A tyrosine on a strand of this dihydrofolate reductase, from an unclassified Caudoviricetes virus, lay against two helices of a 92-residue minibinder. Around it, the target offered a mix of hydrophobic and charged side chains. All structures and outcomes here came from computational prediction, and none was measured.

Target sequence: MIKMVVCSDKYGGIGLNNKLPWHCPEDLEYFKEQTLYKTVVMGRKTFESLPFEHGLPLRENVVLTNLFKPNTYCNKTLYTNAQGLLQYTETKRDIWIIGGKSIYDQLLPFVEEIHHTVISGEYECDTFMDVTQWTESSDWELKETKVLSDKAKVYIWRK

Starting binder: NDEDEEQEIQILKAEFFGLLKGQIFDKMKKIDPLGKKFSDEQIKEVEKILEEIFKKLFSEFSKKKNLTPEQKKRIKEEYEDFKEILFKDMKQ

Predicted starting complex, target first:
């Protein structure tokens, strides 16, 4: 199953200068709980923005890019394109798409479950998701809402 | 040629370490499902399990793919790097 995890403000803002504009430990813990020991898929800019030398700890890190031949193992990380990712995922139970925007947009047609955290407050963002693609679509059903804190709620959407 | 040989090695590594990560993460999830700080005893347990998984998987993969001595060497070298990173991550 291909799943997506995304955190936005109420306007769909997801980033500023390739970083999260907010600090929300509760969402970071939720993210860890969902992705730990699983495969995570991200773009190069997101991978390079991580504070970790070899990607997210205790996960299988996959970078989606066209700069390398599909299924290339480099710097302890798998680099592939969308077609190679889909073939690679045939044997995996859960694959988590973790961003950024271009990766979300490219892979959204294949996503079956979205964990969308909405952060309260006003934030400067330069990168936005059109969240109405699932929040206002008859193809998606809201299955669960989880309160993480007074500033953060997770909405779980399924096709 | 050298470029083709390097590409093949990278593809073999991608497949092998994908399988290795899947198997060791399944075991680690049973040992510490929340991924909190691993005790010294748990680290030793994971090290033993990882060596057992690697030996079996490497033997099967080497036969299935008919690995050359150079390809075997490259995978073994990457495995040592993989171990170092994994245990660093477990210690947080």

Each round tested replacements in the working design, the best binder so far. Replaced residues always belonged to the binder, and their contact partners to the target.

Round 1 combined p.Phe25Trp and p.Asp89Glu. Phe25, in helix 1, lay against the target's Tyr37, Leu58, Arg59 and Glu60, while Asp89, in helix 3, met Pro57 and Leu58. Introduced into the working design, the pair produced a loss in predicted binding. Glu89 gained a hydrogen bond to the Leu58 backbone and a salt bridge with Lys76, but Trp25 lost Glu60, perhaps because its larger ring fitted less well.

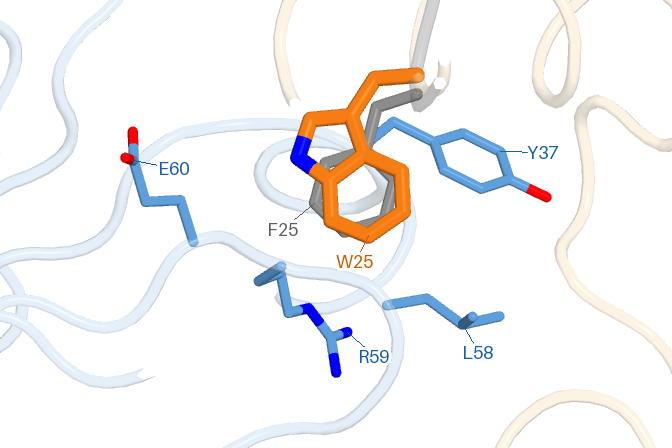
The p.Phe25Trp replacement beside target Tyr37, Leu58, Arg59 and Glu60, with the old side chain gray, the new one orange and target residues blue. Throughout, dashed lines are the polar contacts of just the one model drawn; the description keeps to bonds found in a majority of the models.

Round 2 tried p.Gly35Glu and p.Glu78Ile. The backbone of loop residue Gly35 hydrogen-bonded to the target's Lys32, and Glu78, in helix 3, touched Tyr73. For this variant, predicted affinity declined sharply. The binder could not be placed reliably, leaving the cause uncertain, though the loop may have needed glycine's flexibility.

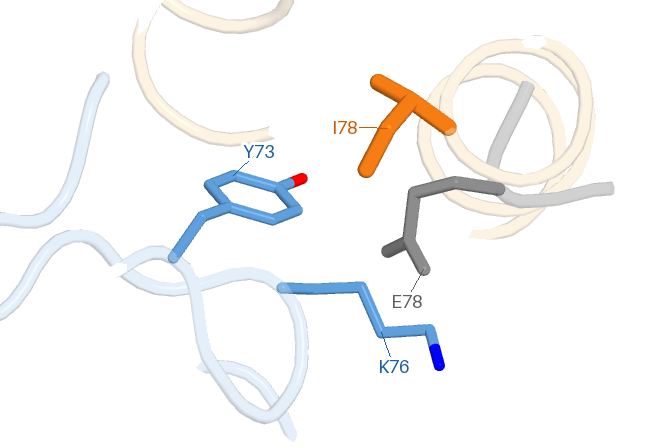
The p.Glu78Ile replacement, overlaid on the working design's pose, near target Tyr73 and Lys76.

Round 3 paired p.Phe25Thr, at the ring between the target's Tyr37 and Leu58, with p.Asp32Glu, at a loop residue whose backbone hydrogen-bonded to Tyr37. For predicted binding, the pair was severely detrimental. No dependable binding geometry emerged. Threonine was probably too small to cover the surface that phenylalanine had.

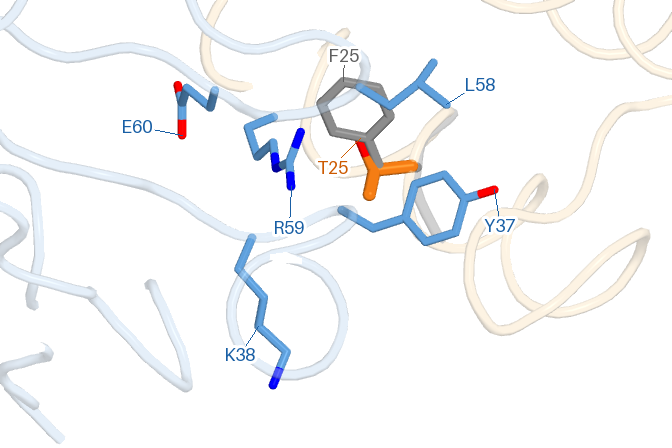
The p.Phe25Thr replacement, overlaid on the working design's pose, near target Tyr37, Lys38, Leu58, Arg59 and Glu60.

Round 4 made p.Ala14Ile and p.Lys29Ala in helix 1. Ala14 grazed the target's Asn71, Tyr73 and Leu78, while Lys29 rested on Tyr37 near the like-charged Lys38. The pair likely made the binder neither tighter nor looser in the model. Ile14 made fuller contact and reached Tyr88, and Ala29 kept Tyr37 without the repulsion. These apparent advantages did not explain the flat result, and the starting design stayed.

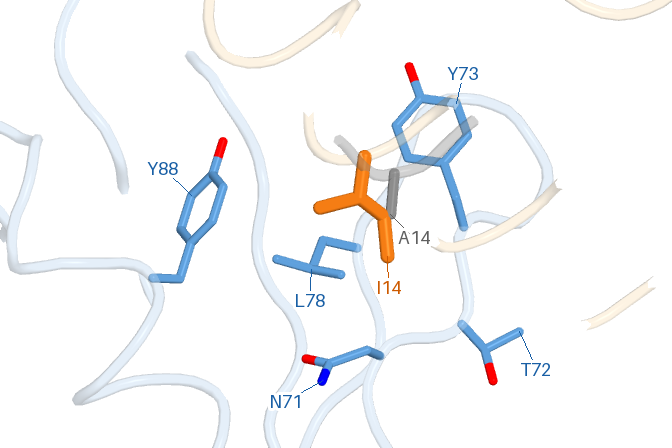
The p.Ala14Ile replacement near target Asn71, Thr72, Tyr73, Leu78 and Tyr88.

Round 5 brought p.Phe38Trp, at a loop residue brushing the target's Tyr37 and Leu58, and p.Glu78Ala, at the helix 3 contact with Tyr73. Together they produced a loss in predicted binding. Trp38 settled against Tyr37 alone, and Ala78 had no lasting partner. Either shift could have been responsible.

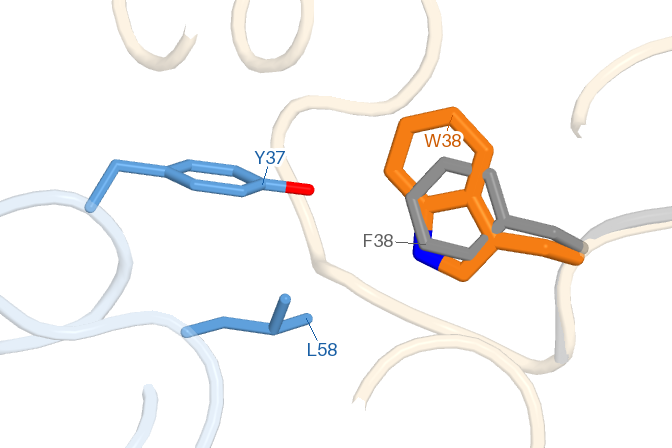
The p.Phe38Trp replacement near target Tyr37 and Leu58.

Round 6 joined p.Phe25Thr, again at the ring beside the target's Tyr37, to p.Leu86Met, at a helix 3 residue skimming Leu58. Predicted affinity declined steeply, and the binder's position was again uncertain. Since both variants carrying Thr25 fared this way, the missing ring was the likeliest cause.

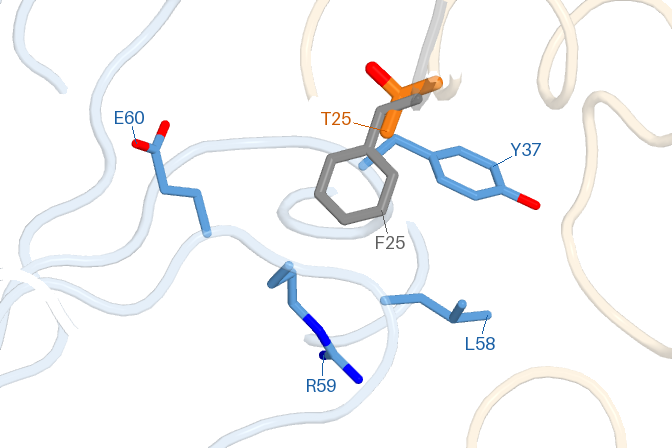
The p.Phe25Thr replacement near target Tyr37, Leu58, Arg59 and Glu60.

Round 7 combined p.Gly22Asp and p.Asp89Glu. Gly22, in helix 1, had no consistent partner, and Asp89 lay against the target's Pro57 and Leu58. For predicted binding, the pair was beneficial, and both entered the working design. Asp22 formed a salt bridge with the target's Lys92, despite sitting near the like-charged Glu60. The longer Glu89 reached the Leu58 backbone and took over the Lys76 salt bridge from the binder's Asp81. These links plausibly shared the credit, casting further suspicion on Trp25 in round 1.

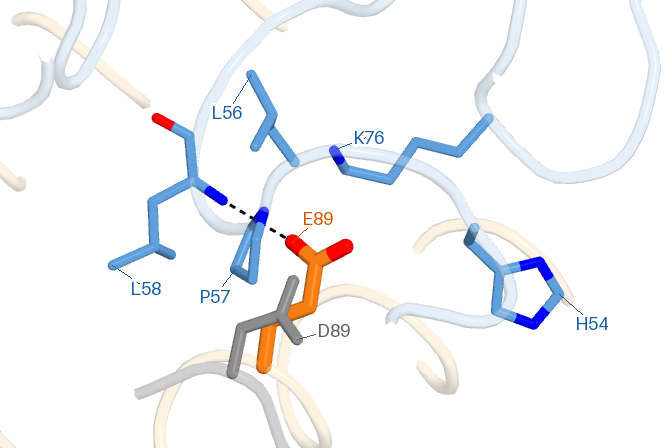
The p.Asp89Glu replacement near target His54, Leu56, Pro57, Leu58 and Lys76.

Round 8 made p.Lys13Leu and p.Lys21Gln in helix 1. Both lysines touched and hydrogen-bonded to the target's Tyr73, and Lys21 also formed a salt bridge with Glu60. The pair likely made a tighter binder, according to the prediction, and both were carried forward. Leu13 lay against Tyr73 and Gln21 against Glu60, without those polar bonds. Shedding positive charge may have suited this lysine-rich site, though the contacts alone did not explain the gain.

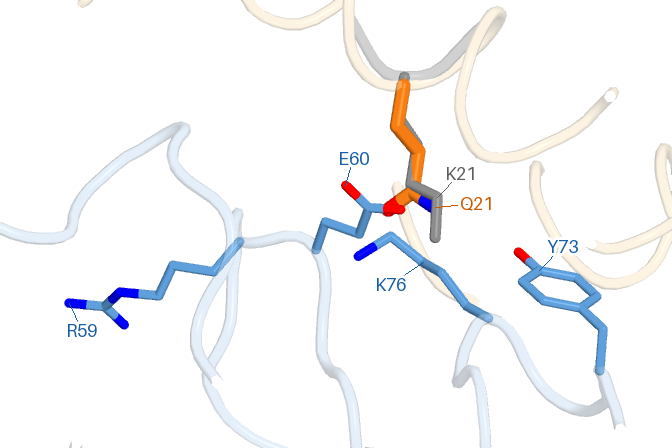
The p.Lys21Gln replacement near target Arg59, Glu60, Tyr73 and Lys76.

Round 9 tested p.Leu34Lys in a loop and p.Glu52Lys in helix 2, where neither residue held a target contact. They produced no net change in predicted binding and were not retained. Lys34 only grazed the target's Leu36 and Lys52 found no partner, so both probably lay too far out to matter.

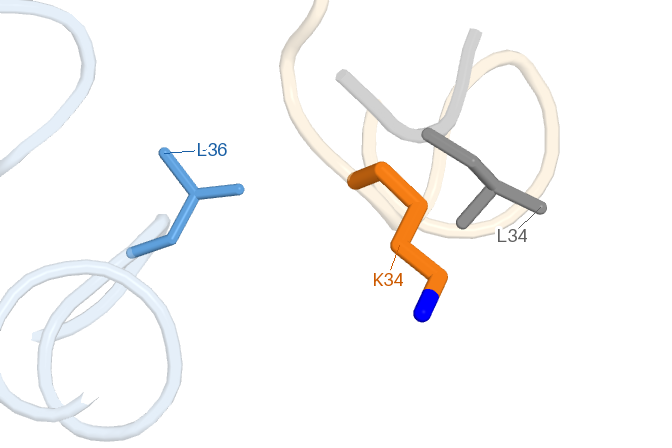
The p.Leu34Lys replacement near target Leu36.

Round 10 paired p.Ala14Pro with p.Ile85Asn. Ala14 now touched the target's Asn71, and Ile85, in helix 3, lay against His54, Asn75 and Lys76. Modelled affinity declined. Pro14 met Leu78 instead, and Asn85 lost Asn75. Proline may have strained helix 1, while asparagine offered less nonpolar surface.

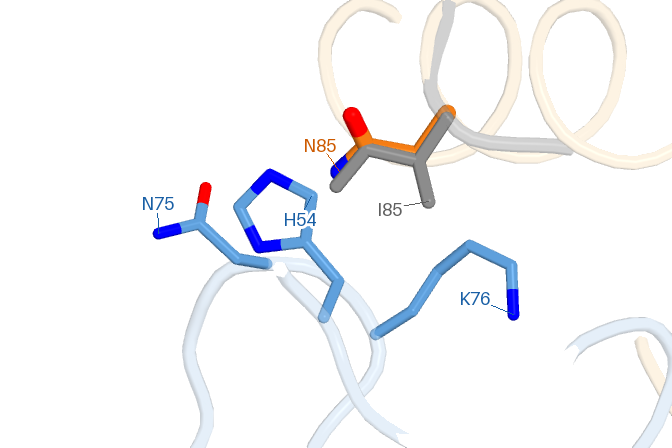
The p.Ile85Asn replacement near target His54, Asn75 and Lys76.

Round 11 tried p.Phe17Leu and p.Gly18Ser in helix 1. Phe17 rested on the target's Tyr73, and the Gly18 backbone hydrogen-bonded to Lys92. For predicted binding, the pair was detrimental. Ser18 hydrogen-bonded to Glu60, Tyr88 and Lys92, and Leu17 kept Tyr73, but the binder's Leu13 lost it. Poorer packing around that tyrosine may have outweighed the new bonds.

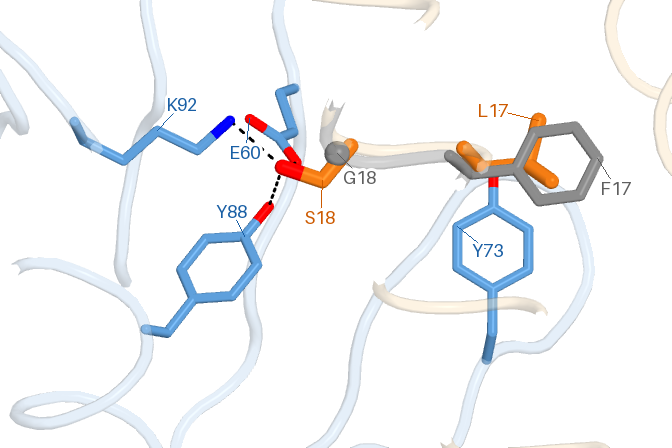
The p.Gly18Ser and p.Phe17Leu replacements near target Glu60, Tyr73, Tyr88 and Lys92.

Round 12 combined p.Leu13Ile, beside the target's Tyr73, with p.Glu89Ser, at the residue engaging Pro57, Leu58 and Lys76. The model indicated a binder likely looser than the working design. Ile13 still met Tyr73, but Ser89 kept only Pro57. Short and uncharged, serine presumably could not replace glutamate's hydrogen bond and salt bridge.

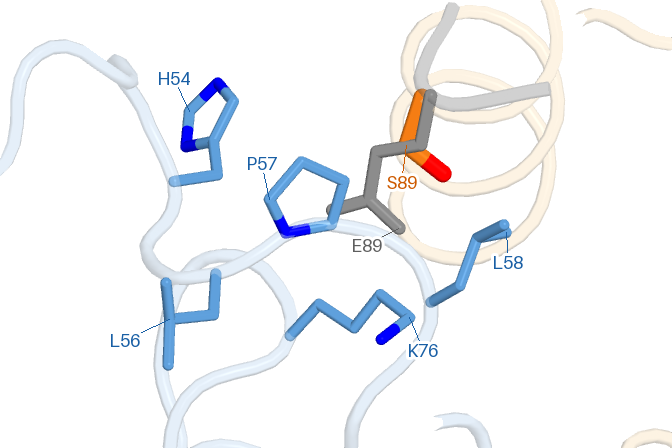
The p.Glu89Ser replacement near target His54, Leu56, Pro57, Leu58 and Lys76.

Round 13 made p.Gln21His and p.Phe82Tyr. Gln21 touched the target's Glu60, and Phe82, in helix 3, touched Lys76. The pair produced no net change in computed binding and was set aside. Both contacts survived, and His21 also reached Lys76, suggesting that these positions tolerated modest changes.

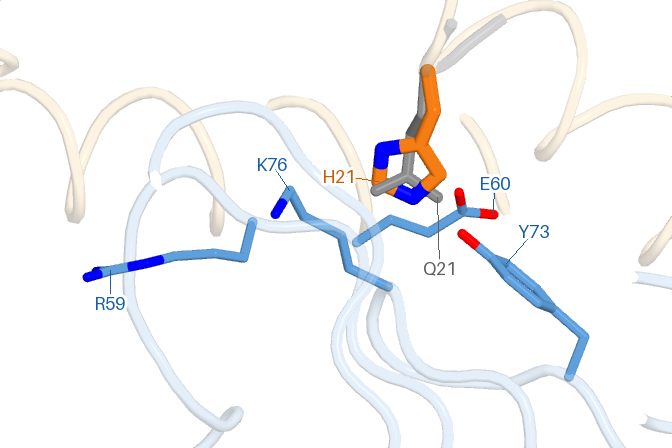
The p.Gln21His replacement near target Arg59, Glu60, Tyr73 and Lys76.

Round 14 brought p.Ile85Gln and p.Glu89Lys. Ile85 covered the target's His54, Asn75 and Lys76, while Glu89 lay by Pro57 and bonded to Leu58 and Lys76. Predicted affinity declined sharply. Both new side chains made only glancing contact. Reversing the charge near Lys76 while removing a hydrophobic neighbor probably loosened helix 3, even though the binder's Asp81 regained its salt bridge.

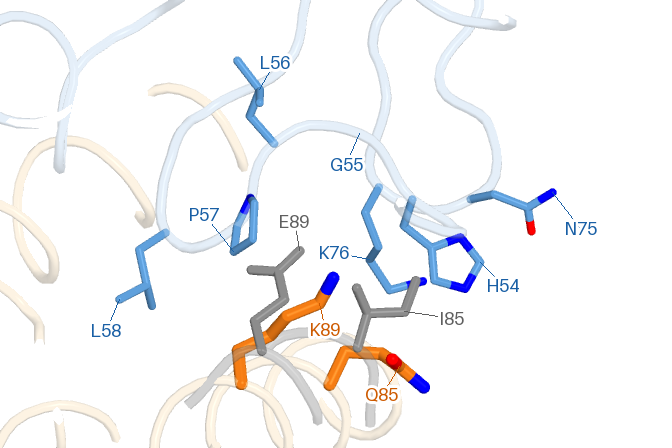
The p.Glu89Lys and p.Ile85Gln replacements near target His54, Pro57, Leu58, Asn75 and Lys76.

Round 15 paired p.Asp22Glu, at the salt bridge to the target's Lys92, with p.Phe25Tyr, at the ring spanning Tyr37, Leu58, Arg59 and Glu60. For predicted binding, the pair was neutral, so neither was kept. Glu22 lost the salt bridge. Tyr25 lost Glu60 but hydrogen-bonded to Lys76 and the Arg59 backbone. Gains and losses may have cancelled, with tyrosine preserving a ring of suitable size.

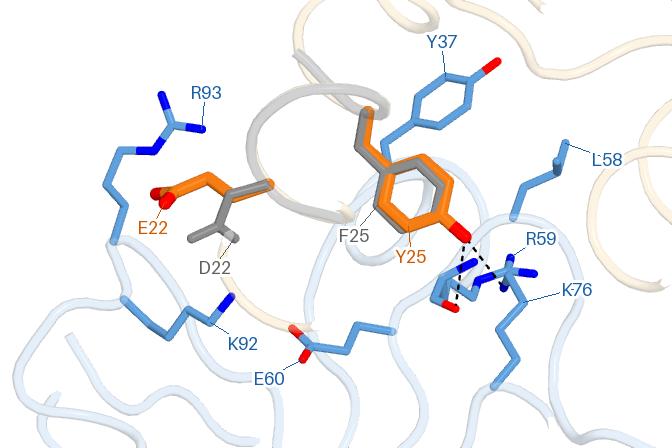
The p.Phe25Tyr and p.Asp22Glu replacements near target Tyr37, Leu58, Arg59, Glu60, Lys76, Lys92 and Arg93.

Round 16 tested p.Gln10Val and p.Gln92Met. Gln10, in helix 1, touched the target's Thr72 and hydrogen-bonded to the Tyr73 backbone, while the terminal Gln92 brushed Phe52 and Pro57. The variant was predicted to be neither tighter nor looser and was not adopted. Val10 met Asn71 and Thr72, and Met92 lay more firmly against Phe52 and Pro57, perhaps offsetting the lost hydrogen bond.

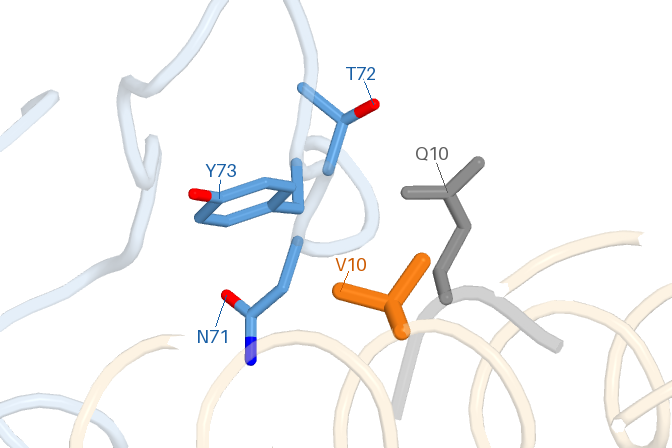
The p.Gln10Val replacement near target Asn71, Thr72 and Tyr73.

Round 17 combined p.Gln10Asn, at the same contact with the target's Thr72 and Tyr73, and p.Asp32Lys, at a residue touching and hydrogen-bonding to Tyr37. They produced no net change in predicted binding, and the working design stood. Asn10 met Asn71 and Thr72, and Lys32 of the binder bonded to Tyr37 through its backbone. Neither original side chain seemed essential.

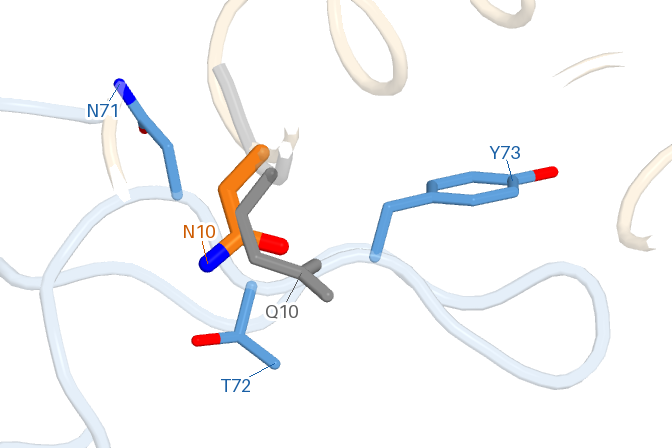
The p.Gln10Asn replacement near target Asn71, Thr72 and Tyr73.

The best design overall came from round 8 and carried p.Lys13Leu, p.Lys21Gln, p.Gly22Asp and p.Asp89Glu. Its interface was modelled with confidence, and its predicted binding was far better than at the start.

Final binder: NDEDEEQEIQILLAEFFGLLQDQIFDKMKKIDPLGKKFSDEQIKEVEKILEEIFKKLFSEFSKKKNLTPEQKKRIKEEYEDFKEILFKEMKQ

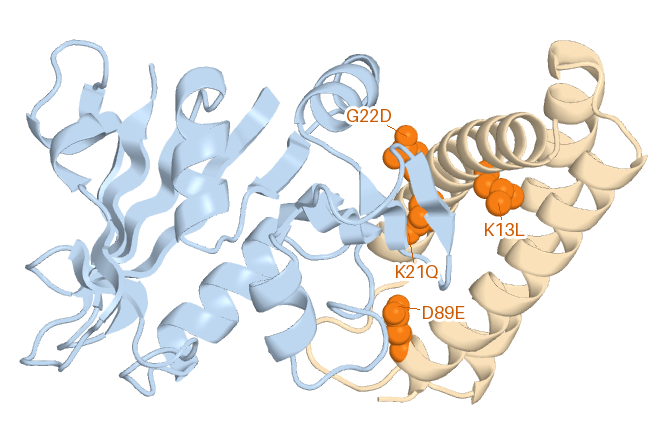
The final complex, with the target pale blue, the binder pale orange and side chains differing from the start as orange spheres.

Because replacements came in pairs, the lessons for single positions remained inferences. The predictions favored phenylalanine or tyrosine at binder position 25, against the target's Tyr37, Leu58 and Arg59, and the nonpolar Leu13 and Phe17 against its Tyr73. On helix 3, they favored the hydrophobic Ile85 beside the target's His54 and Lys76, and a glutamate at 89, long enough to reach both Lys76 and the Leu58 backbone. An aspartate at binder position 22 complemented the target's Lys92, with glutamine or histidine acceptable at 21. Binder positions 10, 34 and 52 appeared permissive.

The predictions argued against threonine or tryptophan at 25, polar side chains at 85, serine or lysine at 89 and proline within helix 1, and advised caution in replacing Gly18, Gly35 or Glu78. Overall, they favored well-fitted nonpolar packing around the target's Tyr37 and Tyr73, with acidic side chains placed to meet its lysines.